# Mutating a minibinder against a RimJ/RimL acetyltransferase

Our target was a RimJ/RimL family protein N-acetyltransferase from Thalassobaculum.

Target sequence: MDLSSLEIETERLRLRAYRADDARDIFDAVTPEICEYMTFNPAQSVDEIRELGRKWLVLAAEGREVAVPIREKASTRFLGMGGIHYRKHQRPDLGIWIRADAQGQGYGREAIVGLIGYVRDVLREADVLYVAAEENHRSRRISESLGGELCGSDIVQRPCGPLYPGVIYRIALS

Starting binder: MKTLREILYEFFEEVEKRFQVEVYKKEEIVELFESLGVDIDIARFKVKDKEGELKNAEIERNEDGEYEASVYD

In silico complex, binder last:
């Protein structure tokens, strides 16, 4: 299924598939602290984000993954990124990060609930995987609050640091 | 009956031989799984191919209770 048309509204948020005009906001929001939980290096320029974005556009059209800017509805402020990833073209993973100065306001959970709804209702999947760093208790509590059950581990490669242990939750959607 | 450690090291060997890769930080992976204390359905970790590029590896239990291995971008 082509994922490039993904669009989700929640109480406070609008989530949409990446578009090229998001590149500046993404570049400005990625900090070393956020990169510790990511699978890519911080970009050195907006052009590096645009190049990555061209790849995201192709992957979304192919139904393999979609990068999802998260914005506040009222102000259009960029708050972070979600993602839906079909590893091995099968069961989707959800991933999310929220910019440092927007954390602690429930945006992460609200966005994940929105993504789960899209996966359940549009993509018609029976479950989804959610990966969090073992020490990221806030992220783990989000999954657990949504009925996630611990089912595995993921050793996450950091772009700028040592490997860290991650845990995998399975969230049943029906 | 094999221990989790024995199962994981057997899978590392299978992955390395079958996919021509090197599993990255094997003992750390095993220690993490042992510390979780749950029956593991999925294990994901990084491997390096012959060019030194990182790829994803996954071991997953299927519906028949058998483990399947894969390596993917």
């Amino acid at each position: 299924m082509d994922l490039s048309s993904l669009e989700i509204e929640t109480e406070r948020l609008r989530l949409r598939a990446y578009r090229a005009d998001d590149a500046r906001d993404i570049f400005d929001a990625v900090t070393p602290e956020i990169c510790e939980y990511m699978t890519f290096n911080p970009a050195q320029s907006v052009d590096e984000i645009r190049e990555l974005g061209r790849k995201w556009l192709v992957l979304a059209a192919e139904g393999r993954e979609v990068a999802v800017p998260i914005r506040e509805k009222a102000s259009t402020r960029f708050l972070g990124m979600g993602g839906i990833h079909y590893r091995k073209h099968q069961r989707p993973d959800l991933g999310i990060w929220i910019r440092a100065d927007a954390q602690g306001q429930g945006y992460g959970r609200e966005a994940i609930v929105g993504l789960i709804g899209y996966v359940r209702d549009v993509l018609r999947e029976a479950d989804v995987l959610y990966v969090a760093a073992e020490e990221n208790h806030r992220s783990r509590r989000i999954s657990e609050s949504l009925g996630g059950e611990l089912c595995g581990s993921d050793i996450v490669q950091r772009p700028c640091g040592p490997l860290y242990p991650g845990v995998i939750y399975r969230i049943a959607l029906s | 009956m094999k221990t989790l450690r024995e199962i994981l090291y057997e899978f590392f060997e299978e992955v390395e031989k079958r996919f021509q890769v090197e599993v990255y930080k094997k003992e750390e992976i095993v220690e993490l799984f042992e510390s979780l204390g749950v029956d593991i359905d999925i294990a994901r970790f990084k491997v390096k191919d012959k060019e030194g590029e990182l790829k994803n590896a996954e071991i997953e239990r299927n519906e028949d209770g058998e483990y399947e291995a894969s390596v993917y971008d």

Every structure and binding effect here was computed, and none has been tested experimentally.

## 1. I42Y

Between the starting design, our first template, and the I42Y candidate, the better predicted binder was the template. I42, on the binder's first strand, had rested against target L129 and I168 while its backbone hydrogen-bonded to C151 and S153. With tyrosine, no reliable complex emerged, perhaps because the ring was too large for that spot.

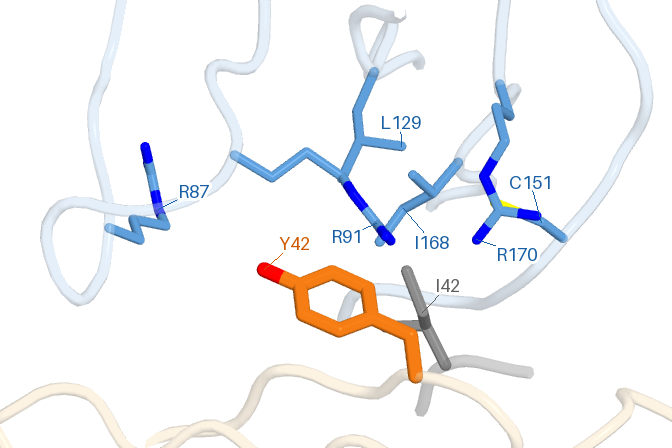
I42Y near target L129, C151 and I168, with the old side chain gray, the new one orange and target residues blue. In every panel, a dashed line is a polar contact in that particular model; some don't hold up in repeat predictions, and the text doesn't count them.

## 2. F45R

With F45R in place, predicted binding fell. F45, on the same strand, had only grazed target D154 and I155, and the arginine candidate had no dependable placement. Such light contact explained little, though trading an aromatic ring for a charge may have unsettled the binder itself.

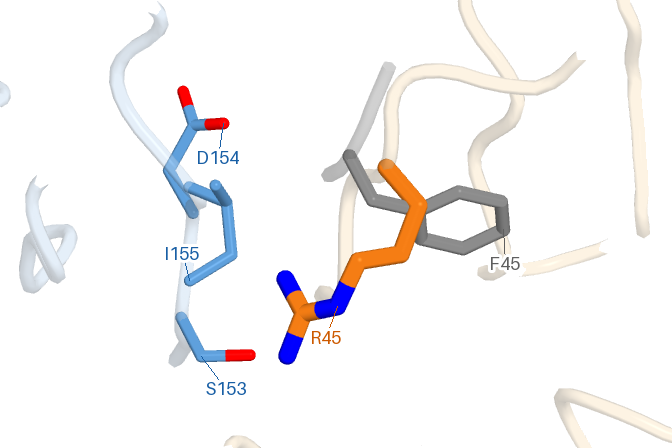
F45R beside target S153, D154 and I155.

## 3. L32E, R44H and F45T

Together, L32E, R44H and F45T likely made a looser binder than the template, and its pose was uncertain. L32, on the second helix, had lain against target S153, I155 and P165. Binder R44 had formed a salt bridge with target D93 and backbone hydrogen bonds with S153 and I155. A charge on a greasy patch or a missing salt bridge could each be costly, but we could not separate these from the loss of the ring at 45.

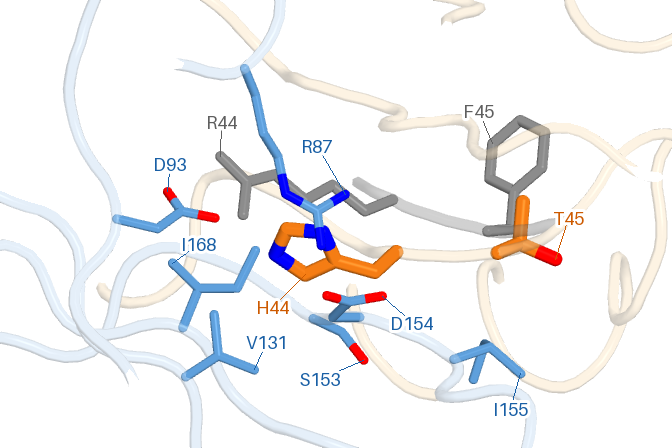
R44H and F45T laid onto the template's pose, near target D93, D154 and I155.

## 4. L36K and A43P

According to the structural model, L36K with A43P decreased binding and left no trustworthy pose. Helical L36 had brushed target L150, G152, S153 and V167, and A43 had brushed S153. Lysine brought charge to a largely nonpolar surface, while proline, which lacks a backbone NH, may have distorted the binder's first strand. Either could have been responsible.

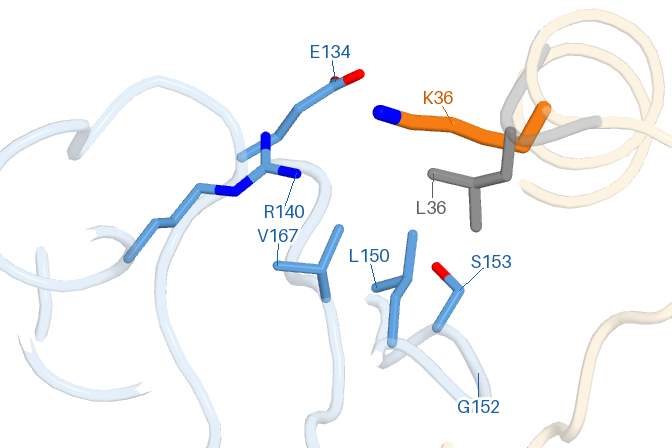
L36K laid onto the template's pose, near target L150, G152, S153 and V167.

## 5. I42L

I42L had essentially no effect on predicted binding, so we kept the template. Leucine preserved the backbone bonds to target C151 and S153 and the contact with I168, though not that with L129. Recall the tyrosine: this position seemed to accept a medium aliphatic side chain more readily than a large ring.

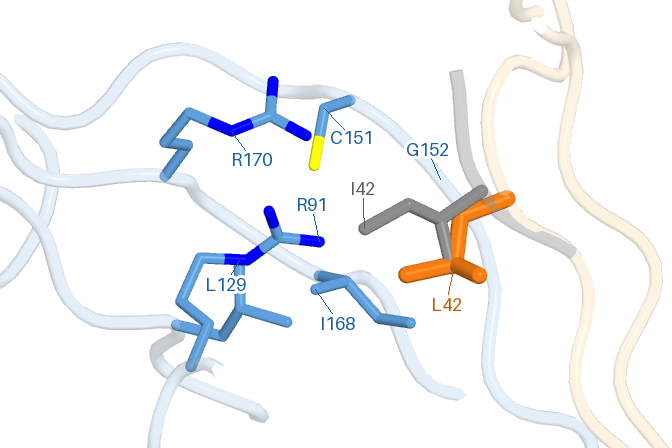
I42L near target L129, C151 and I168.

## 6. F33H

With F33H, the modelled association seemed to deteriorate sharply. F33, on the second helix, had leaned on target S153, and the histidine candidate could not be placed with confidence. A polar ring may have been poorly suited to the place where this helix met the target's strand.

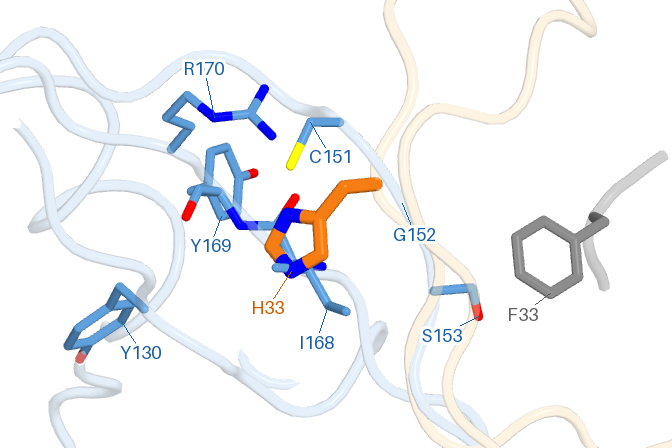
F33H laid onto the template's pose, near target C151, G152 and S153.

## 7. N56H

Of the template and the N56H candidate, neither was the better predicted binder. On the binder's second strand, a glancing contact with target R87 became a hydrogen bond. Notice that an added bond need not bring a gain, perhaps because water competes for such polar groups. The template stayed.

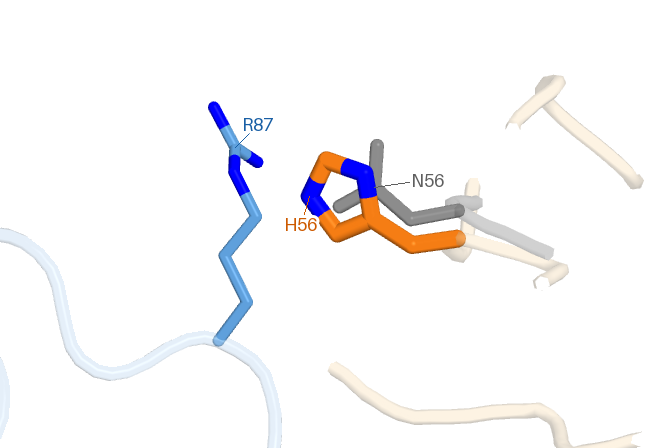
N56H beside target R87.

## 8. F33V, D39P and F45Y

With F33V, D39P and F45Y in place, predicted binding rose, and this became the template. V33 touched target S153 more lightly than phenylalanine had, but stayed nonpolar, unlike histidine. In the binder's loop, D39 had skimmed target C151, whereas P39 skimmed L150 and G152 too and may have stiffened the approach to the strand. Y45 kept a ring but made no lasting target contact.

Elsewhere, binder R44 gained a salt bridge with target D154 and binder E60 met H89, while binder K46 lost Q157 and binder E58 lost its bridge to K88. No single mutation could take the credit.

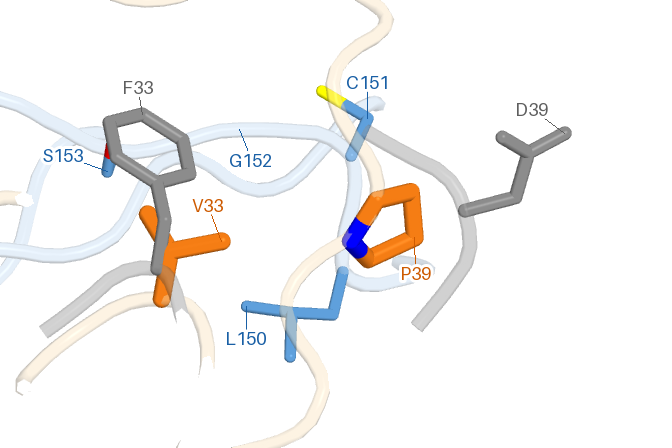
F33V and D39P near target L150, C151, G152 and S153.

## 9. S35A and I40L

S35A with I40L likely made a much tighter binder, and we carried both forward. Yet helical position 35 had no persistent target contact before or after, and loop position 40 merely grazed target C151 either way.

The differences lay elsewhere: binder K25 hydrogen-bonded to target Q157, V33 settled on I155 and L36 on P165, while binder E60 left H89. Alanine favors helices, so the pair may have seated the second helix better, but that was an inference.

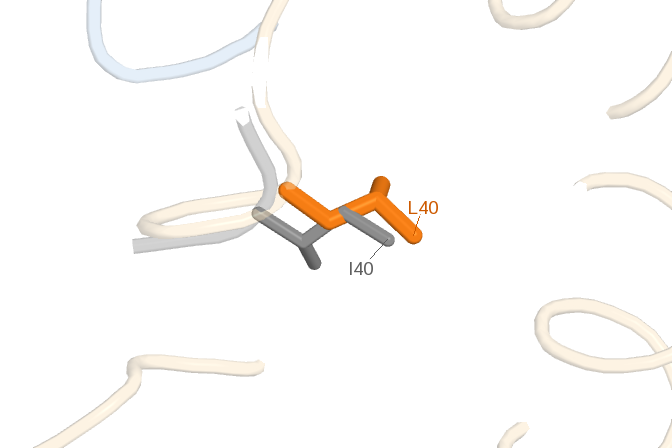
I40L, with no target residue close enough to be drawn.

## 10. E58R

In the structural model, E58R greatly decreased binding. In this template, E58 on the second strand again formed a salt bridge with target K88. Arginine gave no credible pose, plausibly because it put a positive charge against the target's basic loop of R87, K88 and R91.

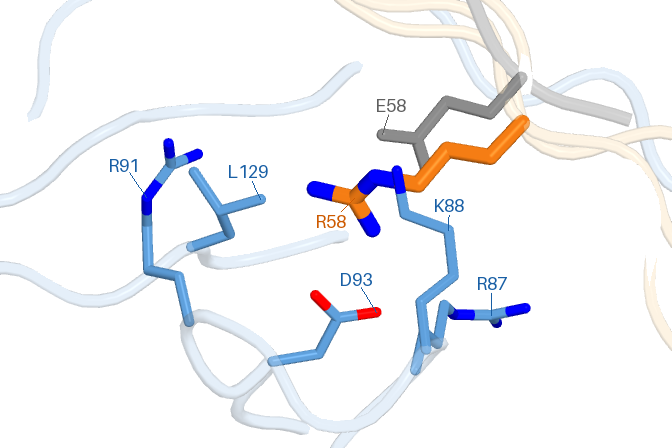
E58R laid onto the template's pose, near target R87, K88 and R91.

## 11. E28M

E28M weakened predicted binding severely. E28, on the second helix, had rested on target L163, so you might expect a hydrophobic replacement to suit it. Instead, the complex became uncertain, and the contacts did not tell us why.

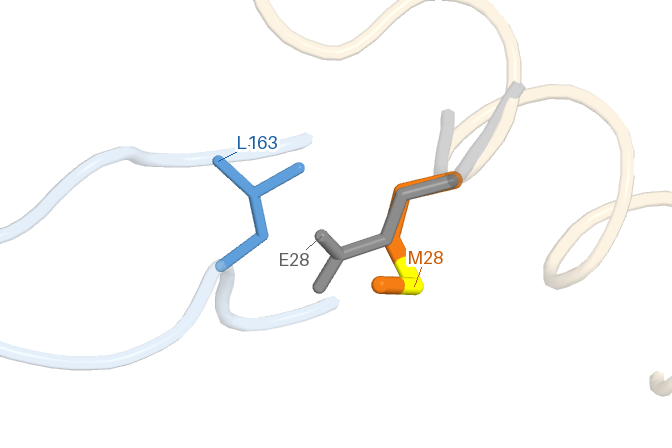
E28M laid onto the template's pose, beside target L163.

## 12. L32I, A43L and S70E

With L32I, A43L and S70E, the modelled association seemed to hold, and the template remained. I32 covered target I155, L163 and P165 just as leucine had, and L43 added a faint touch on I155 to that on S153. On the third strand, E70 replaced serine's hydrogen bond to target K88 with a salt bridge, and binder Y72 gained a hydrogen bond to R87. The chemistry looked compatible but brought no net gain.

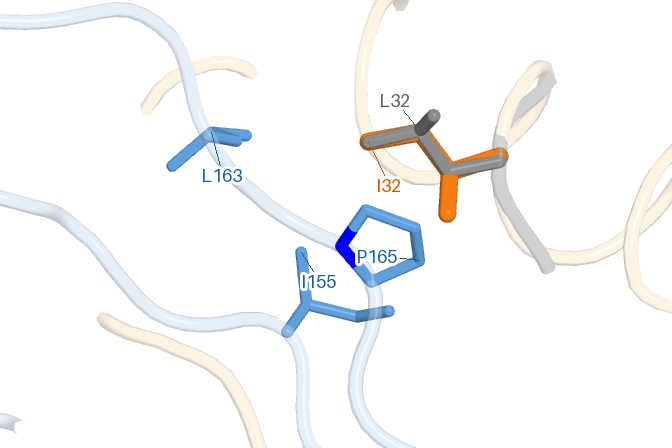
L32I near target I155, L163 and P165.

## 13. E28N, I29Y and D41N

Between the template and the candidate with E28N, I29Y and D41N, the better predicted binder was the template, by far. Locally, little was lost: N28 still met target L163, helical Y29 kept I155 and added a hydrogen bond to S153, and N41 kept the backbone bond to C151.

However, binder K25 lost its bond to target Q157, L36 left P165, and S70 lost its bond to K88. The bulkier tyrosine may have shifted the helix, although removing negative charge could also have mattered.

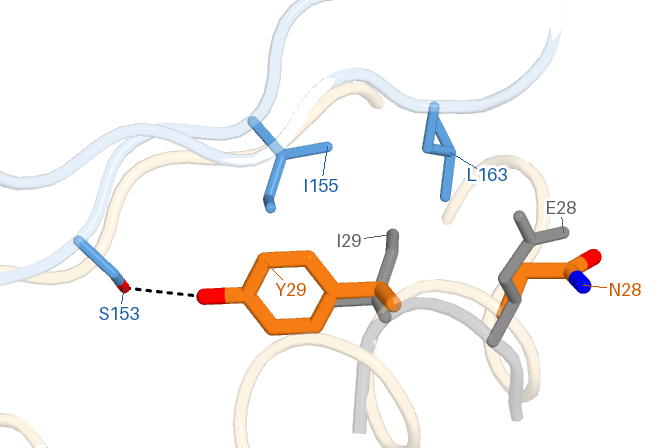
I29Y and E28N near target S153, I155 and L163.

## 14. R18Q

With R18Q in place, predicted binding rose, giving us a new template. Position 18, on the first helix, had no stable target contact with either side chain. Elsewhere, binder K46 and L54 came against target Q157 and binder E60 gained a salt bridge with R170, while binder S70 and Y72 lost contacts with K88. Shedding a positive charge may have suited this partly basic site, but any such effect was indirect.

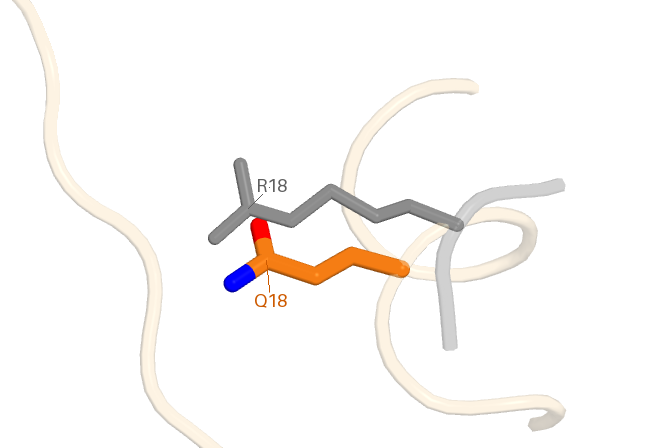
R18Q, with no target residue close enough to be drawn.

## 15. L32E and R44L

L32E with R44L likely made a far looser binder than the template. E32 only skimmed target I155 and P165 and no longer reached L163. L44 kept the backbone bonds and escaped the like charge of target R87, but gave up the salt bridges with D93 and D154. Binder Y72 regained target K88, while V38 lost S153, and K46 and L54 lost Q157. As in candidate 3, positions 32 and 44 changed together, so their costs stayed entangled.

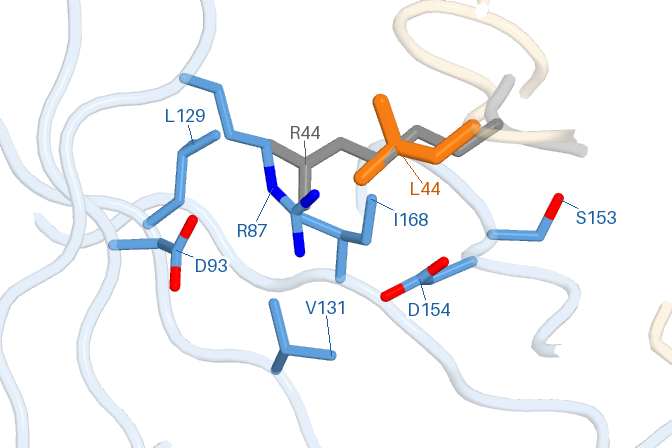
R44L near target R87, D93, D154 and I168.

## 16. E28V, L40F and E60M

According to the model, E28V, L40F and E60M together greatly decreased binding. V28 traded target L163 for a light touch on I155, and F40 no longer reached C151. On the second strand, M60 abandoned glutamate's salt bridges with target K88, R91 and R170, a plausible cost that we could not isolate. Binder K25 also lost its bond to target Q157, V33 left I155 and L32 moved from L163 to S153, while Y72 regained K88.

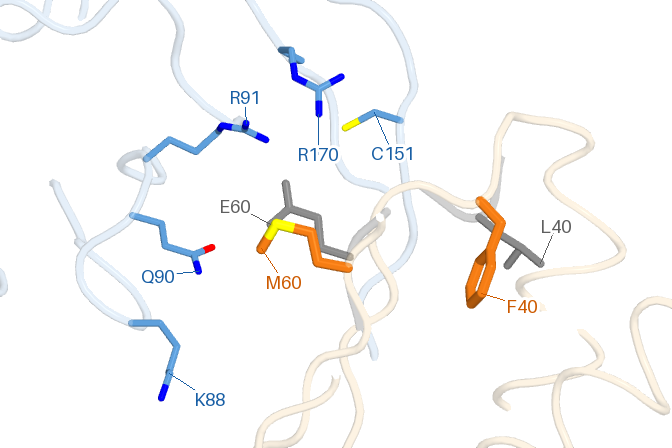
E60M and L40F near target K88, R91, C151 and R170.

## What this target wanted

The best design was candidate 14, carrying R18Q, F33V, S35A, D39P, I40L and F45Y. It was predicted to bind far better than the start, with a confidently modelled interface.

Final binder: MKTLREILYEFFEEVEKQFQVEVYKKEEIVELVEALGVPLDIARYKVKDKEGELKNAEIERNEDGEYEASVYD

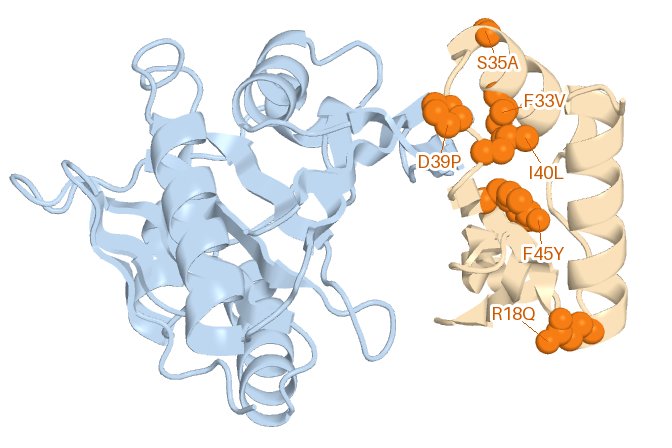
The final complex, with the target pale blue, the binder pale orange and side chains that differ from the start as orange spheres.

So what did the predictions favor? At the center, they favored backbone pairing of binder D41, I42 and R44 with target C151, S153 and I155, with isoleucine or leucine at 42 and an arginine at 44 reaching target D93 and D154. Alongside, they favored aliphatic side chains at binder 29, 32, 33 and 36, covering target I155, L163, P165 and V167, with V38 and P39 against target L150. Binder E58 and E60 supplied negative charge for target K88, R91 and R170, while binder K25 bonded to target Q157. Every candidate that replaced binder E28 fared much worse in the predictions, for unclear reasons.

The predictions argued against tyrosine at binder 42, histidine at 33 and arginine at 45 or 58. Less certainly, since these came in combinations, they disfavored charge at 32 or 36, proline at 43, and losing R44 or E60. And the gains came with mutations that had little or no target contact, so the predictions favored attending to the residues that support the interface as well as those that form it.